Student: The target is the archaeal Transcription regulator TrmB N-terminal domain-containing protein: MEKSVFLKEEGNTPKNRIWSFLIVHSEYDYSMKDIARFSKVGYTTLKEIWKELRLKNIVVQTRTVGKAKMFRLNLKNPVVNKFTDYYWTVVDSVVRRENNVEEQNQHGSPSIGAIPVSARHF

The starting nanobody, numbered sequentially along its chain, is: AVQLQASGGGFVQPGGSLRLSCAASGFTDGIVAMGWFRQAPGKEREFVSYIRRIDGKTYYEDSVKGRFTISRDNSKNTVYLQMNSLRAEDTATYYCAAHVVDFLDLRLKRYWGQGTQVTVSS

Here is the predicted structure of the unmutated complex.
């Protein structure tokens, strides 16, 4: 299986794997241990990167569950927002290609000027 | 792993309507898009529609545009396909699909539900 399209474009580094996980899973918060496990990053390496991510306000602590501090992407940060928009543009292009779907919004209502090839109309 | 349960198929006359539903369960937080495919006897499985998880943008195969509408519930884990103005050529087994980012290497995968039969016949 090929690596993520994002990781092919930006490089498969520990930091990029952490970014990719946080962006894809921005609806929920996770412990640092879970983020390390899911991103395939060693926990010691994650702890070092996490210092920078917290300092730059890329991640925020949301709550504590037992002894675990929970974190997610800081979507209030403009840098995070721009990077997230880029990420989803890349992912969406891959999903459209894999589903053999042309851009639906290119010309507003493309069915006005085109007949679907798989449809038979009377 | 993600599990998908599809329902809502049946028999209907041409011009009729059906509503399919698909509920995702298990580890769903990596789902980036959910959608529908169909397979008529002797044919390859073909794309019908999908909805993007992050913002709800929808995509359709040309032959179903204007007749089918994909939507979702507030959880974003259940999707619906409203099928109007049904034709004989819409007869197929309809499969729900979840597009998931693989946590280990961020690859895009599809998970499939069990099919639900739609038969359009006089």
């Amino acid at each position: 299986m090929e690596k993520s399209v994002f990781l092919k474009e930006e490089g498969n580094t520990p930091k990029n794997r952490i970014w990719s996980f946080l962006i894809v899973h921005s609806e929920y918060d996770y412990s640092m241990k879970d983020i390390a496990r899911f991103s395939k990053v060693g926990y010691t390496t994650l702890k070092e990167i996490w210092k920078e991510l917290r300092l730059k306000n890329i991640v925020v602590q949301t709550r504590t569950v037992g002894k675990a501090k929970m974190f997610r992407l800081n979507l209030k940060n403009p840098v995070v927002n721009k990077f997230t928009d880029y990420y989803w543009t890349v992912v969406d292009s891959v999903v459209r290609r894999e589903n053999n779907v042309e851009e639906q919004n290119q010309h507003g209502s493309p069915s006005i000027g085109a007949i679907p090839v798989s449809a038979r109309h009377f | 792993a993600v599990q998908l349960q599809a329902s809502g198929g049946g028999f209907v006359q041409p011009g009729g309507s059906l509503r399919l539903s698909c509920a995702a369960s298990g580890f769903t937080d990596g789902i980036v898009a959910m959608g529908w495919f169909r397979q008529a006897p002797g044919k390859e499985r073909e794309f019908v529609s999908y909805i993007r998880r992050i913002d709800g943008k929808t995509y359709y195969e040309d032959s179903v545009k204007g007749r089918f509408t994909i939507s979702r519930d507030n959880s974003k884990n259940t999707v619906y396909l409203q099928m109007n103005s049904l034709r004989a050529e819409d007869t197929a087994t309809y499969y729900c699909a979840a597009h998931v980012v693989d946590f280990l290497d961020l690859r895009l995968k599809r998970y499939w539900g069990q099919g639900t039969q739609v038969t359009v016949s006089s």

Tutor: All structures and outcomes here are model predictions, so experiments might show something different.

Student: Are the binder swaps Val32Leu in CDR1 and Arg52Lys in CDR2 tolerated without loss of affinity?

Tutor: No, predicted affinity drops, so the start remains the incumbent, our best design so far. Both swaps are conservative, but neither design docks reliably, so contacts cannot explain the loss.

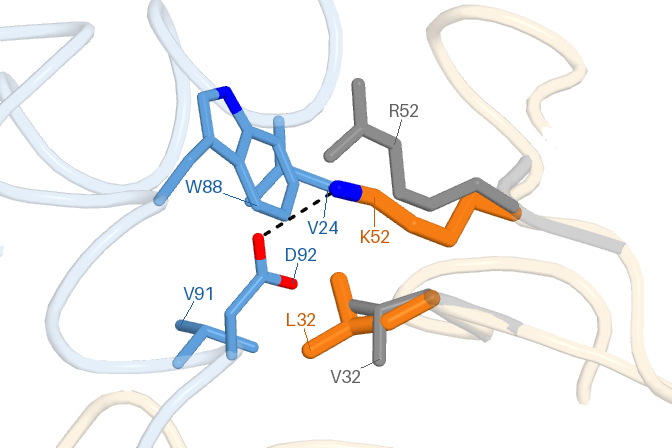
Val32Leu and Arg52Lys near target Trp88 and Asp92, with the old binder overlaid on the new pose, old side chains gray, new ones orange and target residues blue. Dashes in these pictures mark polar contacts in a single prediction; some don't hold up in repeat predictions, and the text doesn't count them.

Student: Would Asp29Tyr in CDR1 with Val101Ile in CDR3 be considered affinity-maturing?

Tutor: Yes, predicted affinity rises greatly, making this the incumbent. A defined pose appears: Tyr29 hydrogen-bonds to the backbone of target Val24 and rests against target Tyr28, while Ile101 meets target Val24, Trp88 and Val91. Added hydrophobic surface plausibly helps, though neither swap can take sole credit.

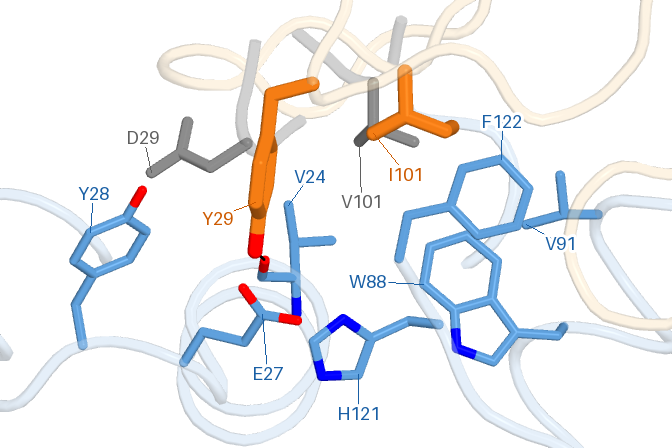
Asp29Tyr and Val101Ile with target Val24, Tyr28, Trp88 and Val91.

Student: Tag the CDR3 variant His99Asn: better, worse or tie.

Tutor: Far worse, by prediction. His99 lies against target Val95 and hydrogen-bonds to target Glu98. With asparagine the pose becomes uncertain, suggesting that a small amide cannot replace the ring.

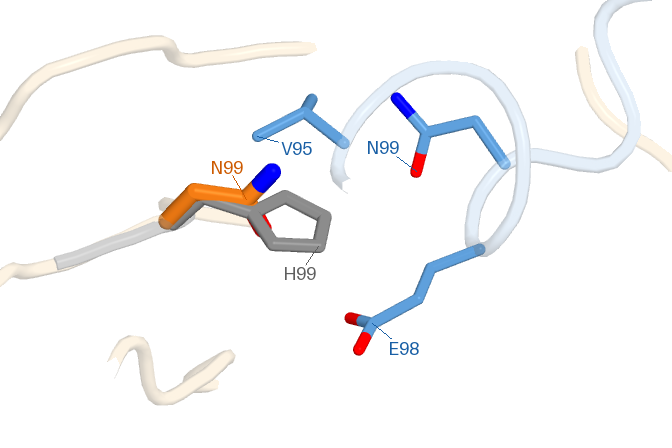
His99Asn overlaid on the earlier pose, with target Val95, Glu98 and Asn99.

Student: Quick check on His99Arg with Phe103Glu, both in CDR3: gain, loss or wash?

Tutor: A large predicted loss, with no dependable pose. Along with histidine, the variant gives up the Phe103 ring that touches target His25 and Tyr28. Either swap could be responsible.

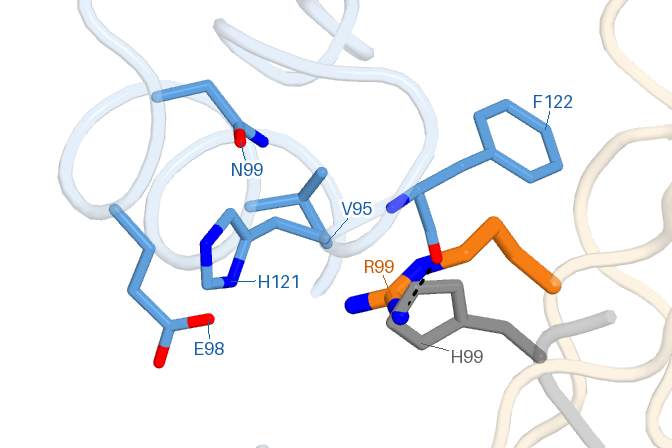
His99Arg with target Val95, Glu98 and Asn99.

Student: Are Arg53Phe in CDR2 and Arg107Lys in CDR3 tolerated?

Tutor: Yes, with predicted affinity about unchanged, so the incumbent stays. Neither residue at binder position 53 holds a steady contact. Lys107 still touches target Glu2 but lacks arginine's hydrogen bond to its backbone. The pose shifts, and new contacts such as binder Tyr50 against target Asn99 may compensate.

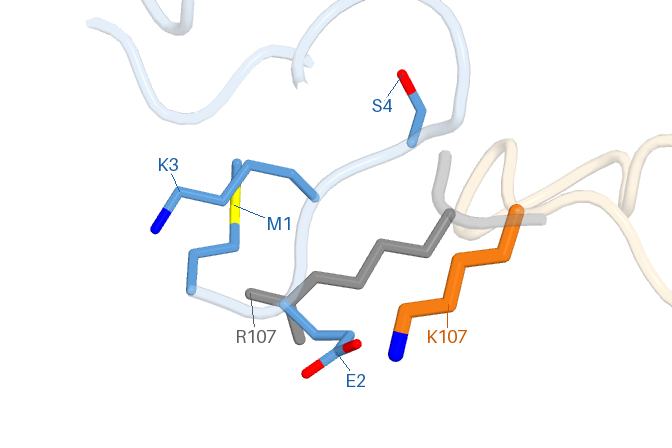
Arg107Lys with target Glu2 and Lys3.

Student: Would Tyr29Glu with the CDR2 swap Ile54Asn mature affinity?

Tutor: Yes, modelled affinity improves, and both swaps enter the incumbent. In a shifted pose, Glu29 touches target Phe38 and makes a backbone hydrogen bond with target His25. Asn54 sits against target Trp88, as isoleucine does, while binder Ile101 leaves target Val24 and Val91 for Val5. These contacts don't reveal which swap helps.

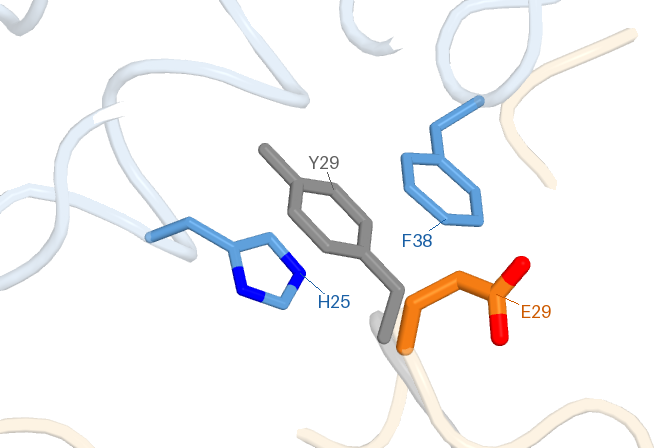
Tyr29Glu with target His25 and Phe38, the old binder overlaid on the new pose.

Student: Better, worse or tie for Phe103Lys with Leu106Tyr in CDR3?

Tutor: Much worse in the predictions. Phe103 now nestles among target Ser20, Phe21, Val24 and Ser39, whereas lysine forms a salt bridge with target Glu27. Leu106 contacts target Phe6, Asn12, Asn16 and Arg17, whereas tyrosine moves onto much of phenylalanine's former patch. The new charge pair apparently cannot pay for this rearrangement.

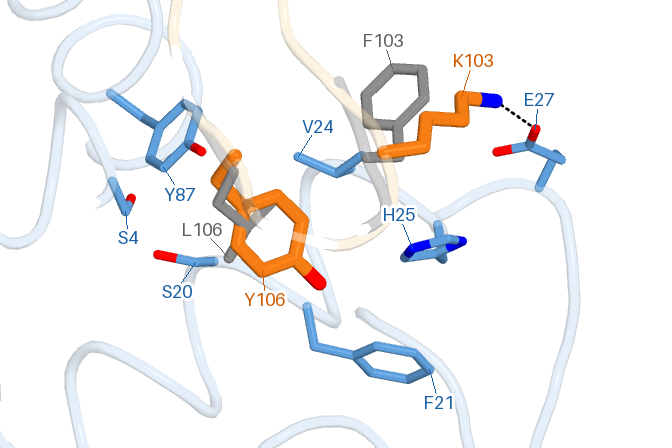
Leu106Tyr and Phe103Lys with target Phe21, Val24 and Glu27, the old binder overlaid on the new pose.

Student: And Phe103Glu alone: gain, loss or wash?

Tutor: A predicted loss. Glutamate abandons the ring's patch and touches only target Lys40, while binder Leu106 loses backbone hydrogen bonds with target Ser4 and Val5. A carboxylate probably suits the greasy surface of target Phe21 and Val24 poorly.

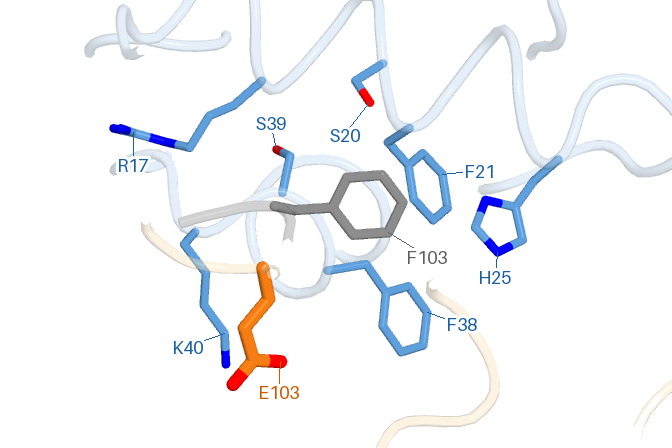
Phe103Glu with target Ser20, Phe21, Ser39 and Lys40.

Student: Are Tyr50Ile in CDR2 and Asp105Ser in CDR3 tolerated?

Tutor: No, computed affinity falls sharply and the pose becomes uncertain. Tyr50 hydrogen-bonds to target Asp92 and lies against target Val95, Arg96 and Val101, while Asp105 only grazes target Asn12. Losing tyrosine's ring and hydroxyl is the likelier cause, but that swap isn't isolated.

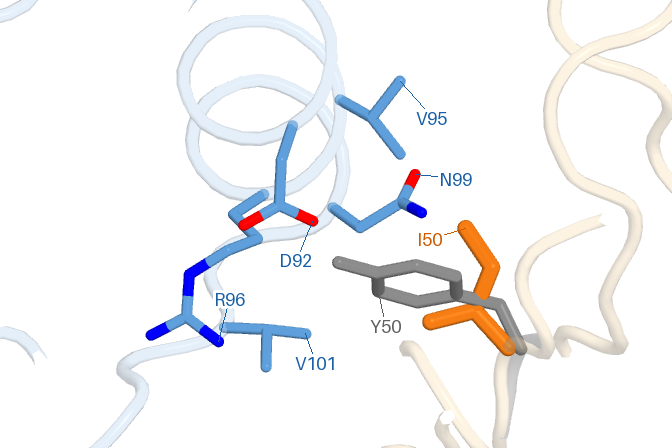
Tyr50Ile overlaid on the earlier pose, with target Asp92, Val95 and Arg96.

Student: Would Phe103Glu with its CDR3 neighbor Leu104Asp count as affinity-maturing?

Tutor: No, it erodes predicted affinity severely. The pose shifts, Glu103 forms a salt bridge with target Lys40, and Asp104 makes backbone hydrogen bonds with target Asn12 and Arg17. Yet phenylalanine's packing is gone, as is leucine's against that lysine. Pulling two carboxylates from water may cost more than their polar contacts return.

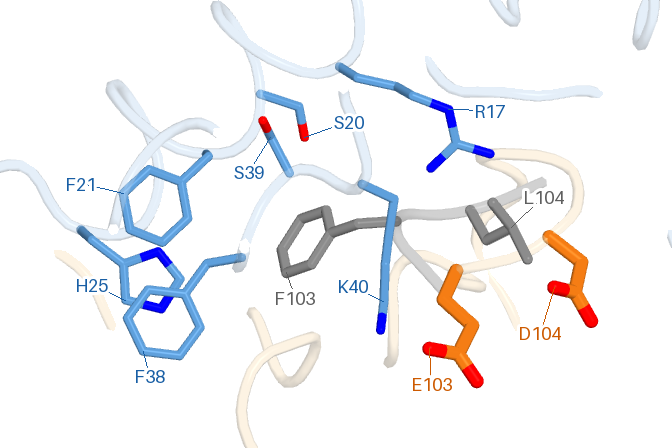
Phe103Glu and Leu104Asp with target Arg17, Phe21 and Lys40.

Student: How would you tag Tyr50Trp with Arg53Asn, both in CDR2?

Tutor: Worse, as modelled. Of tyrosine's partners, tryptophan keeps only target Val95. Asn53 lacks the contact arginine now makes with target Val24, and the shifted pose breaks binder Arg52's salt bridge to target Asp92. Either the bulkier ring or the shorter side chain could be at fault.

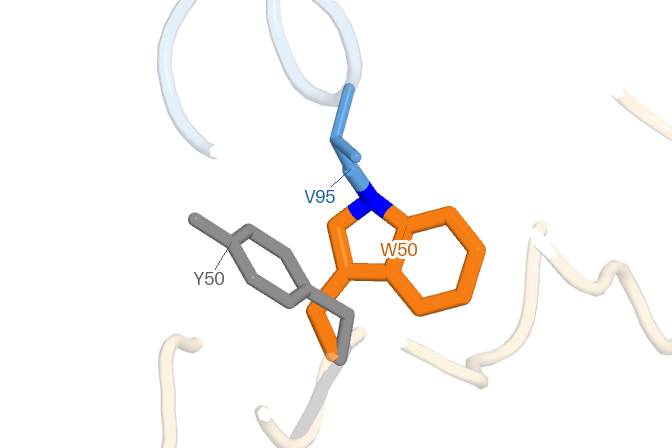
Tyr50Trp with target Val95, the old binder overlaid on the new pose.

Student: Sanity check on Glu29Gly with Asn54Phe: gain, loss or wash?

Tutor: A large computed loss. Gly29 holds no steady contact, while Phe54 simply keeps target Trp88 as its partner. The pose moves, separating binder Phe103 from target Ser20. A floppier CDR1 or extra bulk in CDR2 might explain it.

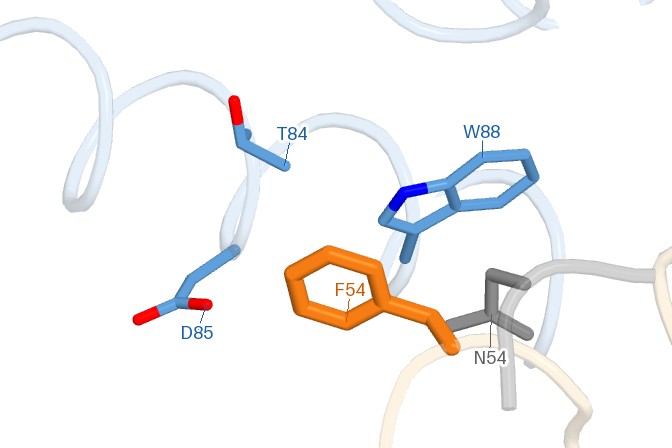
Asn54Phe with target Thr84, Asp85 and Trp88.

Student: Does CDR1 tolerate Phe27His with Ala33Val?

Tutor: Yes, expected affinity stays about level, and the incumbent stands. His27 loses phenylalanine's contact with target Lys40, while Val33, like alanine, touches target Val95. Binder Tyr50 also loses its hydrogen bond to target Asp92, suggesting that bond is dispensable.

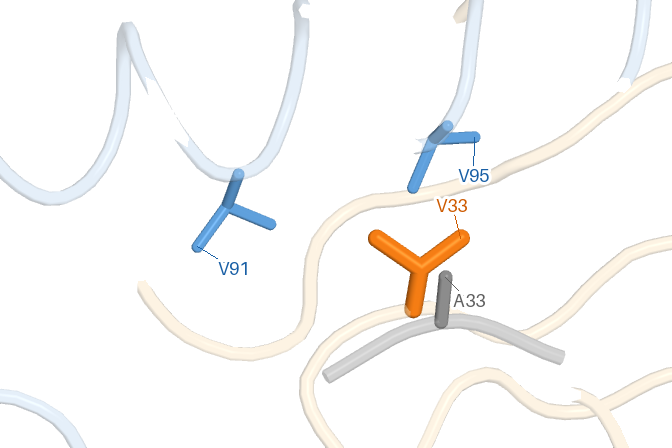
Ala33Val with target Val91 and Val95.

Student: Would Arg53Ser alone be a maturing swap?

Tutor: No, predicted affinity falls steeply. Arginine rests against target Val24, whereas serine only brushes target Glu27. The binder shifts, and its framework residues Phe37 and Phe47 lose contact with target Asn99 and Val101, respectively. Size may matter more than charge, since phenylalanine is tolerated here in an earlier pair, albeit in another pose.

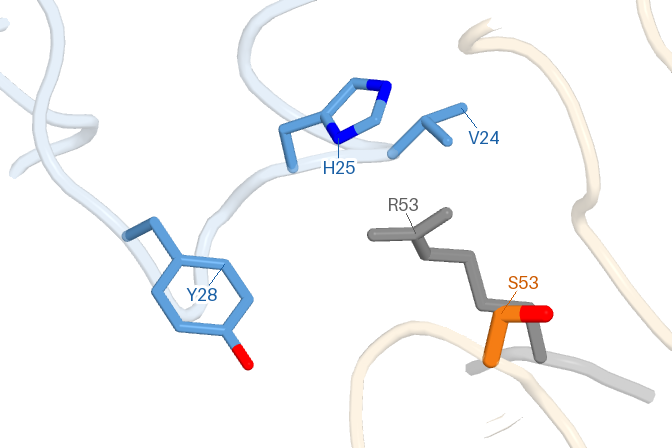
Arg53Ser with target Val24, His25 and Tyr28.

Student: Tag Glu29Tyr: better, worse or tie.

Tutor: Better, by prediction, and it becomes the incumbent. Tyrosine keeps glutamate's contact with target Phe38 and also lies against target Phe21 and His25, a cluster that plausibly suits another ring. Binder Gly30 takes over the backbone hydrogen bond with that histidine, and binder Arg53 gains a salt bridge to target Glu27. With tyrosine restored, the earlier paired gain points to Ile54Asn.

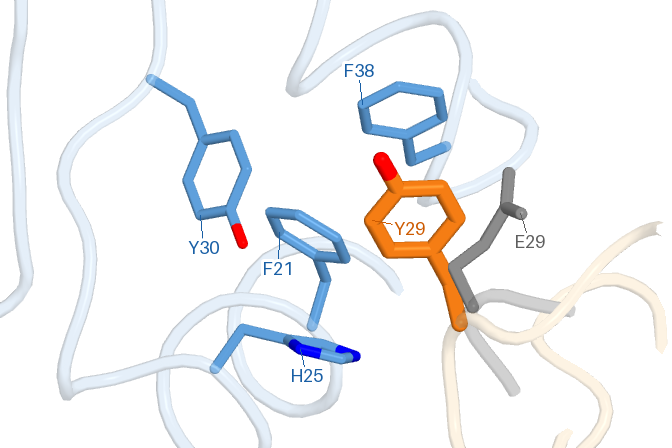
Glu29Tyr with target Phe21, His25, Tyr30 and Phe38.

Student: Gain, loss or wash for Tyr29Ile?

Tutor: A large predicted loss. Isoleucine touches the same three target residues, but binder Phe27 loses target Phe38 and Lys40, and binder Gly30 loses its hydrogen bond. A flat ring may support the surrounding loop better than a branched side chain.

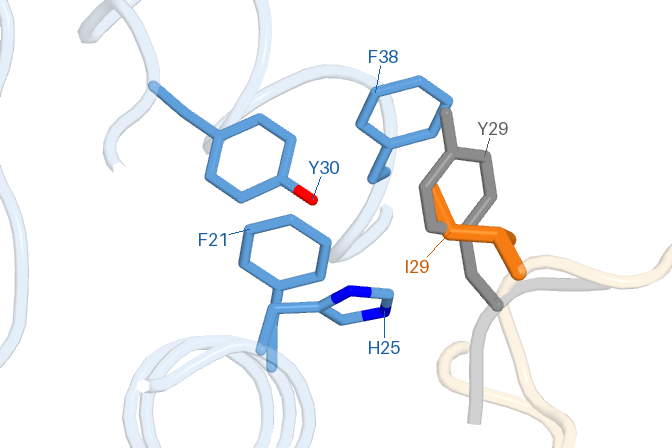
Tyr29Ile with target Phe21, His25, Tyr30 and Phe38.

Student: Which design ranks best overall?

Tutor: The one carrying Asp29Tyr, Ile54Asn and Val101Ile, predicted to be far better than the start and with a confidently modelled interface: AVQLQASGGGFVQPGGSLRLSCAASGFTYGIVAMGWFRQAPGKEREFVSYIRRNDGKTYYEDSVKGRFTISRDNSKNTVYLQMNSLRAEDTATYYCAAHVIDFLDLRLKRYWGQGTQVTVSS

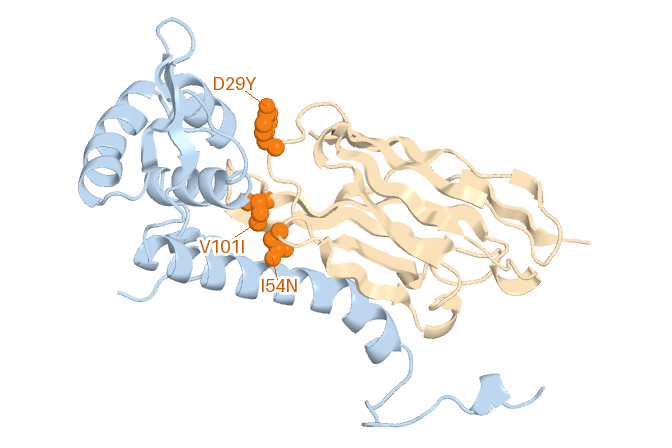
The whole final complex, target pale blue and binder pale orange, with side chains that differ from the start as orange spheres.

Student: So what does this target want from a binder?

Tutor: The predictions favor aromatic rings at binder positions 29 and 103, both meeting target Phe21. Nearby, they favor leucines at binder 104 and 106, lying against target Lys40 and Arg17, respectively. A large side chain seems preferred at binder 53, where arginine reaches target Val24, His25 and Glu27.

Along the target helix from Trp88 to Asn99, they favor binder Asn54 against Trp88, although contacts don't explain its edge over isoleucine. They also favor keeping binder Tyr50 against Val95, binder Arg52 paired with Asp92, and binder His99 hydrogen-bonded to Glu98. Support for binder positions 50, 52, 104 and 106 rests on paired swaps, as does that for Ile101, which is not among the final contacts.

The predictions argue against charge at binder 103, short polar residues at 53, isoleucine at 29 and asparagine at 99. A new salt bridge seems a poor trade when it costs well-fitted hydrophobic packing.